# Designing a nanobody against a Gordonia LuxR family regulator

The target is a LuxR family transcriptional regulator from Gordonia: MTNAIVREHYSSPVLSDREVDVLVRWVADRPMREIARDLFITDATVRTHLVRIRGKYRAAGRPATTKIALLVRAIEDGYTTINEIAASVGRANAPAAQPCDGAVRRPGRLAG

The starting nanobody, numbered sequentially along its chain, is: EVQLVESGGGLVQAGGSLRLSCVASGIELFLQDMAWYRQPPGNERDWVATIKHRKIEYADSVKGRFTVSRDNAKNTLYLQMNSLEPEDTATYYCWDKNTKIWGQGTLVTVSS

Co-folded model of the target and the binder:
Amino acid sequence: MTNAIVREHYSSPVLSDREVDVLVRWVADRPMREIARDLFITDATVRTHLVRIRGKYRAAGRPATTKIALLVRAIEDGYTTINEIAASVGRANAPAAQPCDGAVRRPGRLAG
Amino acid sequence: EVQLVESGGGLVQAGGSLRLSCVASGIELFLQDMAWYRQPPGNERDWVATIKHRKIEYADSVKGRFTVSRDNAKNTLYLQMNSLEPEDTATYYCWDKNTKIWGQGTLVTVSS
Repeated sequence: MTNAIVREHYSSPVLSDREVDVLVRWVADRPMREIARDLFITDATVRTHLVRIRGKYRAAGRPATTKIALLVRAIEDGYTTINEIAASVGRANAPAAQPCDGAVRRPGRLAG
Repeated sequence: EVQLVESGGGLVQAGGSLRLSCVASGIELFLQDMAWYRQPPGNERDWVATIKHRKIEYADSVKGRFTVSRDNAKNTLYLQMNSLEPEDTATYYCWDKNTKIWGQGTLVTVSS
């Protein structure tokens, strides 16, 4: 018996830039509506990207069907780190935040 | 609600250093395609640097003198500016490409 399982499990799928953007937000546990908002796409399109991402990992011999499994894949492949996720999780689990104040500071909108 | 607030600008002698901060709320900085821009007095806004995931790019005019970094626990983006020249005089802005939100800007003046 060989260690072929180990070699096969380290191959990385080629994810598009859009798929990486979806994956990292998904494993950071962002709400679907927030992912869609930030990427200027629909909830349905986010779900389609997740199906494609899972399919690519399955085709690479590294299946990941749960969110936790996808998180492991994203860290293994360098798309995110445990420290990044920990910071995001800490803010998401904070008690309902008191608004700092009602003032909105957006006077500096410039053409980009 | 997404908000970006820059600080750290001021008057500095040529050859000096400053560190600018951009504190974010309503987003997670490590998820975003973030940039620093600057607008010299009477001129158009110029790209300075971009950070997406862990990839950082700099404009040729600042490469080797400016450094972008991010503190995920504080949700803060930094621009360390060293070896400042009078040509670096500008209002500096941070920008989130994903939400299209700009900060209000912080003025840096480099005197000879």

All structures and binding outcomes here come from computer predictions of each variant's interface, not from measurements.

## R54H+I101F

The binder's Arg54, in CDR2, hydrogen-bonds to the backbone of target Gly78 and forms a salt bridge with Glu84, while its Ile101, in CDR3, has no lasting contact. What happens when both become rings?

Predicted affinity is lower, and no reliable binding mode emerges. A shorter, mostly neutral histidine probably cannot keep the salt bridge, though either change could be responsible. The starting design remains the incumbent, the best so far.

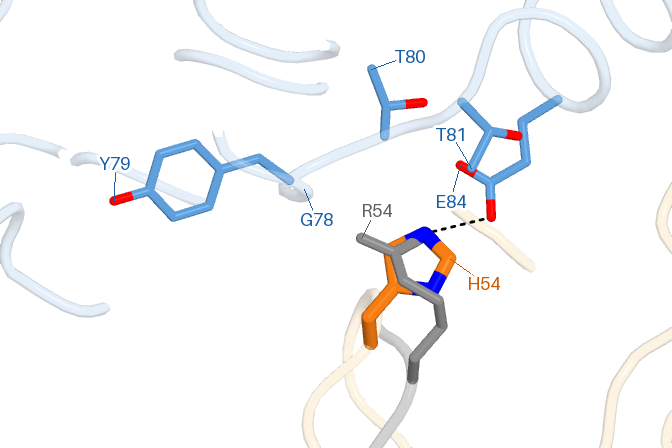
R54H near target Gly78 and Glu84, with the old side chain gray, the new one orange and target residues blue. Throughout, dashed lines are the polar contacts of just the one model drawn; the description keeps to bonds found in a majority of the models.

## Q32H+N98Y

In CDR1, Gln32 hydrogen-bonds to target Arg25; in CDR3, Asn98 grazes the target's Arg25, Asp38, Leu39 and Phe40. How do histidine and tyrosine fare here?

The calculation strongly disfavors them and cannot place the binder with confidence. Rings may fit poorly where slim amides approach Arg25.

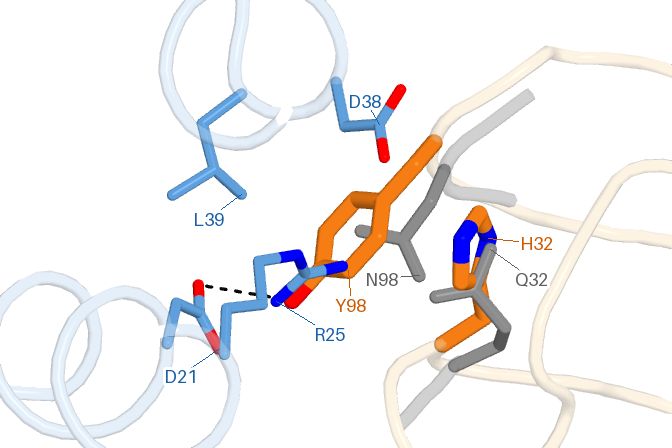
Q32H+N98Y with target Asp21, Arg25, Asp38 and Leu39.

## K52R

Lys52 in CDR2 forms a salt bridge with target Asp21. Is one positive side chain as good as another?

The change is computed to be unfavorable. Arg52 pairs with target Asp17 instead, and the binder shifts. Its Glu28, Phe30 and His53 gain contacts, but Leu31 leaves target Ala28 and Ala73 loses a backbone hydrogen bond to target Arg91. Arginine's longer reach seems to encourage a poorer overall fit.

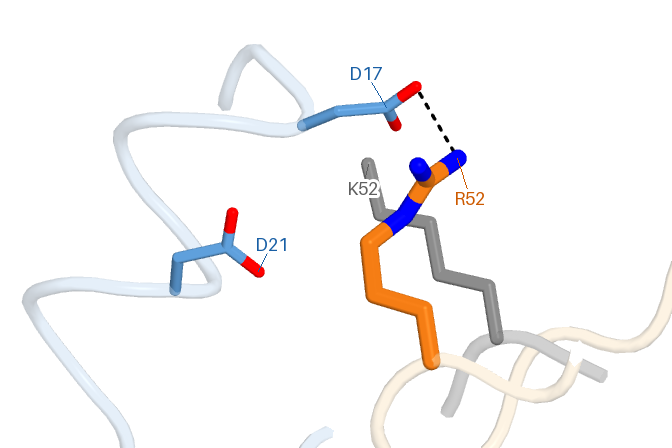
K52R with target Asp17 and Asp21.

## H53V+T99Y

His53 in CDR2 rests against target Val20, and Thr99 in CDR3 just brushes target Asp38. What do a valine and a tyrosine make of these sites?

Predicted affinity is much lower, with no dependable docking. Valine may be too short or tyrosine too bulky; the pair cannot tell us which.

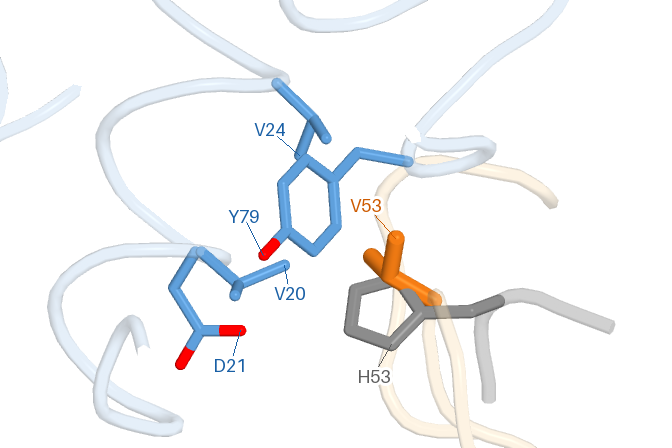
H53V with target Val20, Asp21, Val24 and Tyr79.

## E28G+T99I

The binder's Glu28, in CDR1, lies against target Ser88 and forms a salt bridge with Arg91. Thr99 has only its faint contact with target Asp38. Where do glycine and isoleucine lead?

This variant is strongly disfavored by the calculation, and its placement is uncertain. Glycine removes the charged partner of Arg91 and may loosen the loop, although T99I could contribute too.

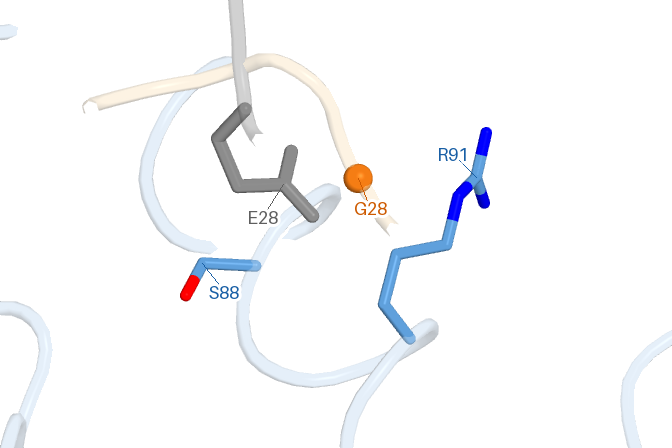
E28G with target Ser88 and Arg91.

## F30Y+H53R

Phe30 in CDR1 sits against target Glu84 and Ser88, while His53 touches target Val20. What follows from adding a hydroxyl to one and making the other long and positive?

Predicted affinity is much higher, and this variant becomes the incumbent. Tyr30 stays against Glu84. Arg53 lies along target Val24, hydrogen-bonds to the Tyr79 backbone and forms a salt bridge with Glu84. These links plausibly outweigh the loss of Leu31's contact with target Ala28 and of the salt bridges from binder Lys52 and Arg70, but this variant alone cannot divide the credit.

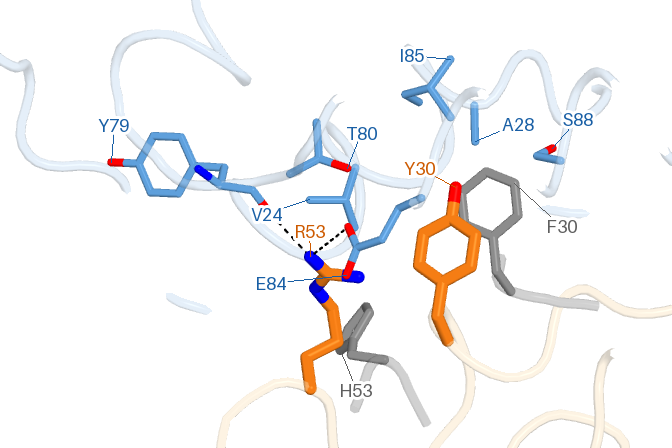
F30Y+H53R with target Val24, Tyr79, Glu84 and Ser88.

## N98Y

In the incumbent, Asn98 nestles against target Asp38 and hydrogen-bonds to its backbone. What does tyrosine do on its own?

It is computed to be highly unfavorable, leaving no trustworthy model of the complex. A large ring probably cannot reproduce the amide's close approach to the backbone.

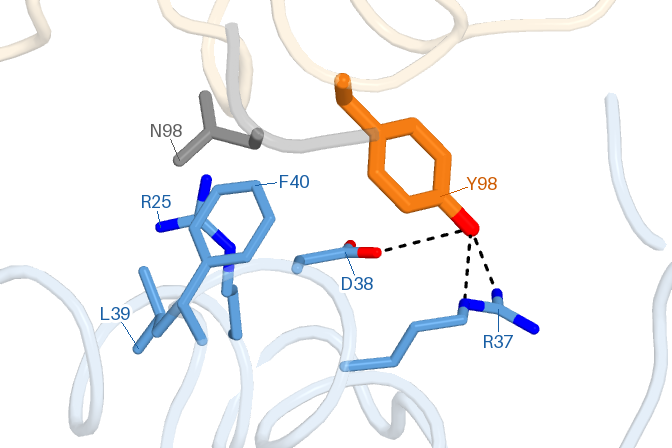
N98Y with target Arg25, Asp38 and Phe40.

## Y30H+L31S

Tyr30 touches target Glu84. Its CDR1 neighbor Leu31 fits against the target's Val24, Arg25 and Arg30, with a backbone hydrogen bond to Arg25. How do smaller, more polar residues compare?

The calculation heavily disfavors them and finds no convincing arrangement. Serine gives up leucine's nonpolar bulk and histidine offers a smaller ring, so lost packing is a likely cause.

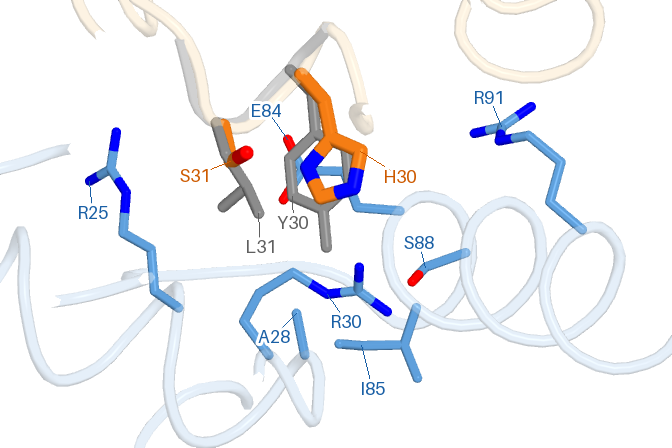
Y30H+L31S laid onto the incumbent's pose, with target Arg25, Arg30 and Glu84.

## R53V

Arg53 reaches the target's Val24, Tyr79 backbone and Glu84. Can a compact hydrophobic residue do its job?

Predicted affinity is far lower, and the docking becomes unreliable. Valine has neither the length nor the polar tip those interactions appear to need.

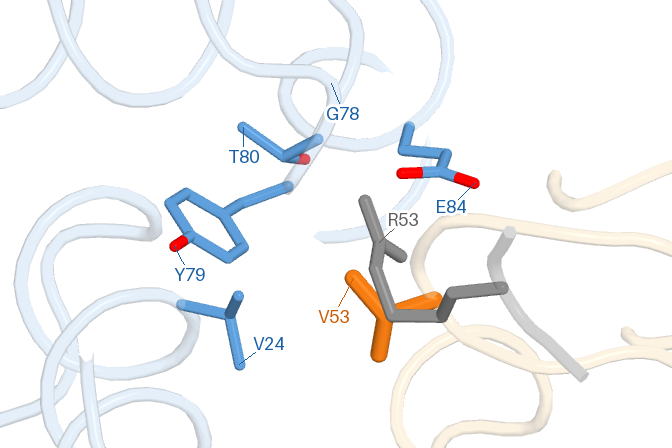
R53V with target Val24, Tyr79 and Glu84.

## N98Q

Asn98 hydrogen-bonds to the backbone of target Asp38. What if the same amide sits one carbon farther out?

The change is computed to be very unfavorable. Gln98 still touches Asp38, but the hydrogen bond is gone, suggesting that the amide's exact position matters.

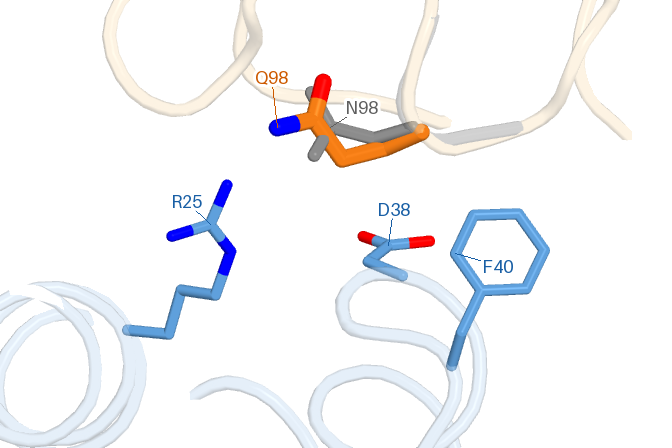
N98Q with target Arg25, Asp38 and Phe40, the incumbent laid onto the new pose.

## R54N+N98T

Arg54 now only skims target Gly78 and Tyr79, while Asn98 holds the backbone of target Asp38. What comes of two small polar replacements?

The pair is strongly disfavored by the calculation. Asn54 has no persistent contact, and Thr98 merely grazes the Asp38 region. The binder shifts, separating Leu31 from target Arg30 and Arg53 from target Val24. The missing backbone bond may again matter, though R54N is not ruled out.

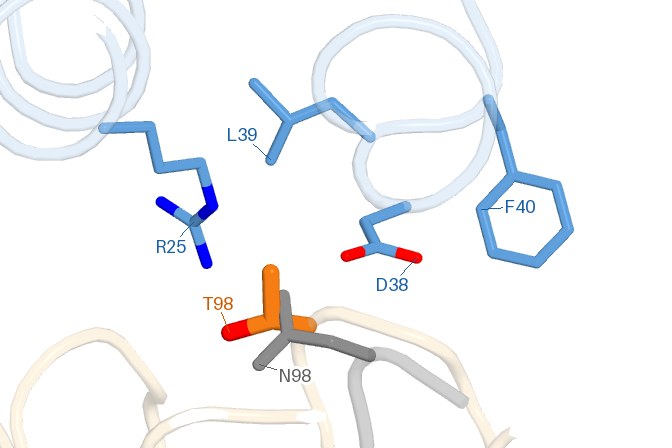
N98T with target Arg25, Asp38, Leu39 and Phe40.

## R53H

This change restores histidine where Arg53 meets target Val24, Tyr79 and Glu84, while keeping Tyr30. Which way does the prediction move?

Predicted affinity is lower. His53 hardly reaches Val24, and the returning salt bridges, binder Lys52 to target Asp21 and binder Arg70 to target Glu84, do not compensate. Arginine therefore accounts for at least part of the gain from F30Y+H53R.

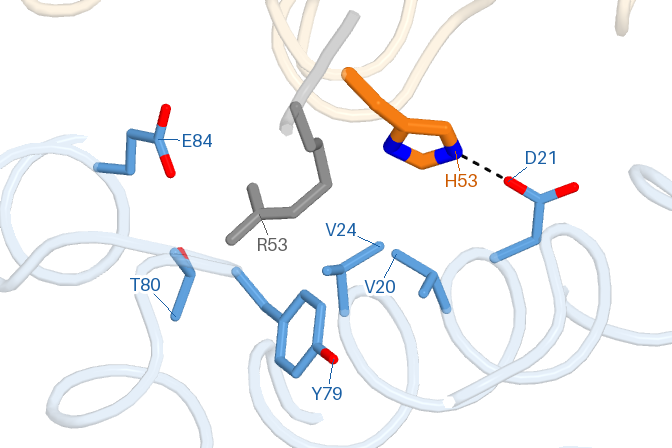
R53H with target Val24, Tyr79 and Glu84.

## Y30E

The ring of Tyr30 leans on target Glu84. How is a glutamate received there?

It is computed to be strongly unfavorable, with no well-defined binding mode. It removes the aromatic surface and would bring two negative charges together, either of which could explain the result.

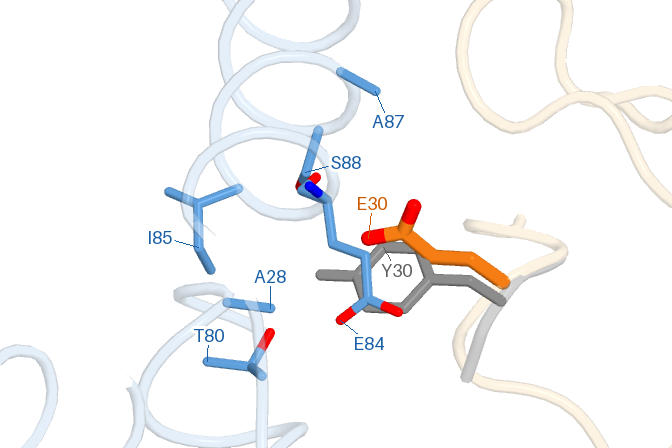
Y30E laid onto the incumbent's pose, with target Glu84, Ile85 and Ser88.

## I27R

Ile27 in CDR1 makes no consistent contact with the target. Does an arginine there make any difference?

The calculation favors it, and it joins the incumbent. Arg27 lies against target Glu34 and Asp38 and forms salt bridges with both. These acidic partners apparently outweigh repulsion from nearby target Arg37.

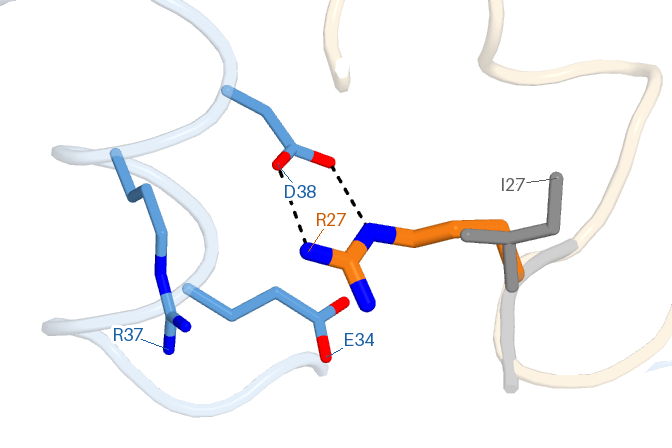
I27R with target Glu34, Arg37 and Asp38.

## R53N

In this incumbent, Arg53 touches target Val24 and hydrogen-bonds to the Tyr79 backbone, without the Glu84 salt bridge. Will asparagine serve?

Predicted affinity is lower. Asn53 only brushes target Asp21. Binder Arg54 gains a salt bridge with target Glu84, but Gln32 loses a hydrogen bond to target Asp38. As with valine and histidine, the side chain seems too short.

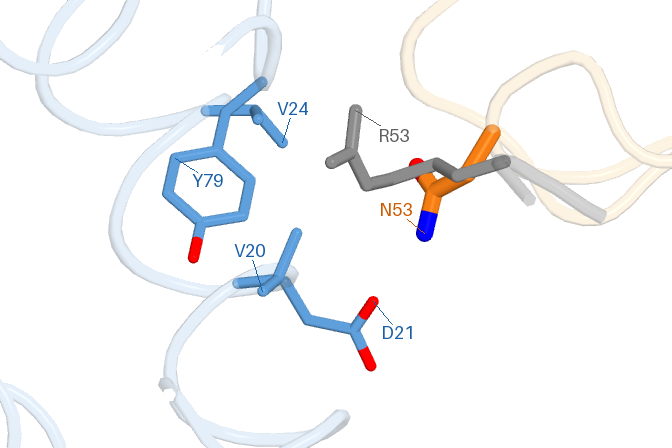
R53N with target Asp21, Val24 and Tyr79.

## G26L+R53N

Gly26 in CDR1 lightly touches target Arg30 and Glu34, and Arg53 meets target Val24 and Tyr79. What happens when a leucine accompanies the asparagine?

The combination is computed to be highly unfavorable and cannot be docked reliably. R53N alone costs less, so leucine probably adds a penalty, perhaps through crowding or lost backbone flexibility.

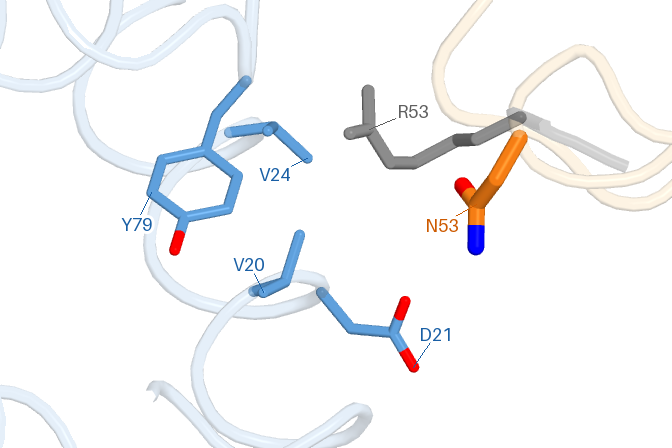
R53N laid onto the incumbent's pose, with target Val20, Asp21, Val24 and Tyr79.

## L31I+R53V

Leu31 fits against target Val24, Arg25 and Arg30, while Arg53 spans from target Val24 to Tyr79. How do side chains that branch next to the backbone perform?

Predicted affinity is much lower, with no credible placement. R53V was already very costly alone, so this says little about isoleucine at position 31.

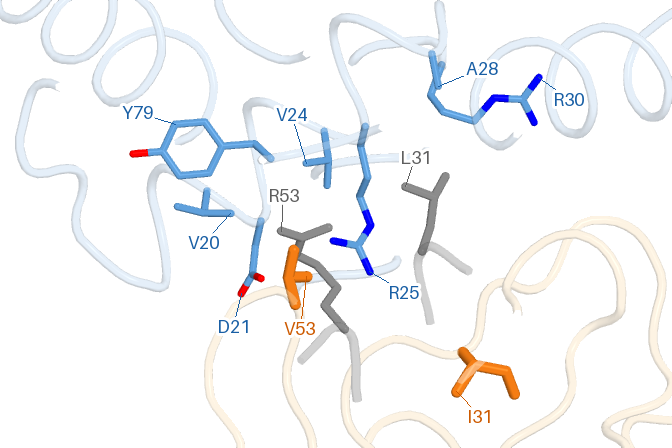
L31I+R53V with target Val24, Arg25, Arg30 and Tyr79.

## L29V+D33E

Neither Leu29 nor Asp33, both in CDR1, keeps any contact with the target. Do conservative changes here matter?

They are computed to be favorable, and both pass into the incumbent. The new residues also stay clear of the target, yet binder Leu31 regains target Ala28, Lys52 regains its salt bridge with Asp21, and Arg53 meets Val20. A subtle reshaping of CDR1 is plausible, but the contacts show neither how it happens nor which change matters.

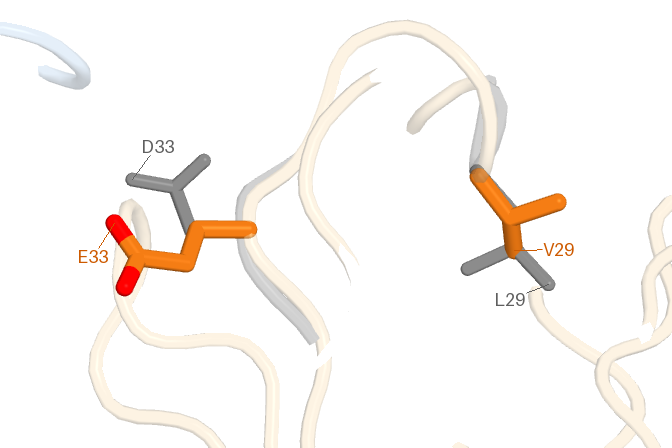
L29V+D33E, with no target residue close enough to be drawn.

## E28I+N98S

Glu28 touches target Ser88 and pairs with Arg91. Asn98 rests on target Asp38, hydrogen-bonding to its backbone and to target Arg25. What is the effect of isoleucine and serine?

The calculation strongly disfavors the variant and leaves its position unresolved. Isoleucine cannot form the salt bridge, and serine probably cannot span both hydrogen bonds, though their separate costs are unknown.

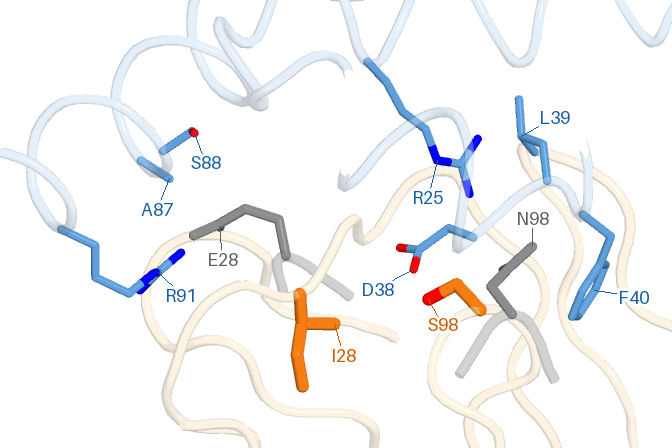
E28I+N98S laid onto the incumbent's pose, with target Arg25, Asp38, Ser88 and Arg91.

## The final design

The best design overall carries I27R+L29V+F30Y+D33E+H53R, with a confidently modelled interface and much higher predicted affinity than the start.

Its sequence is: EVQLVESGGGLVQAGGSLRLSCVASGREVYLQEMAWYRQPPGNERDWVATIKRRKIEYADSVKGRFTVSRDNAKNTLYLQMNSLEPEDTATYYCWDKNTKIWGQGTLVTVSS

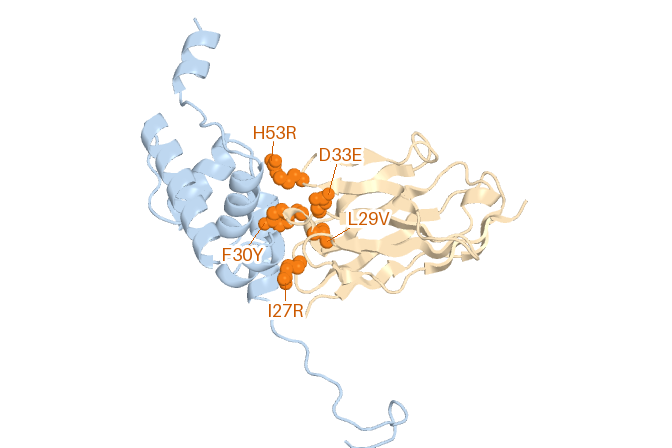
The whole final complex, with the target pale blue, the binder pale orange and side chains that differ from the start as orange spheres.

## What this target wants

The predictions favor a binder that leads with CDR1 and matches the target's charges: Arg27 against target Glu34 and Asp38, and Glu28 against target Arg91. They favor an aromatic residue at binder position 30, beside target Glu84, and Leu31 against target Val24, Arg25, Ala28 and Arg30, with Gln32 hydrogen-bonding to Arg25 and Asp38. The support for Glu28, Leu31 and Gln32 comes from contacts and paired changes only.

In CDR2, the predictions prefer lysine at 52 for target Asp21 and a long arginine at 53, although its partners vary and it ends against target Val20. Arg54 supplies the salt bridge to target Glu84. In CDR3, they favor asparagine at 98, sized to reach the backbone of target Asp38, while Lys100 rests on target Phe40. Framework residues Asn72, Ala73 and Asn75 help hold target Arg91.

The calculations argue against an acid at binder position 30, arginine at 52, shorter residues at 53, and even a close substitute for Asn98. They also favor Val29 and Glu33 as a pair, so residues that never touch this target still deserve attention.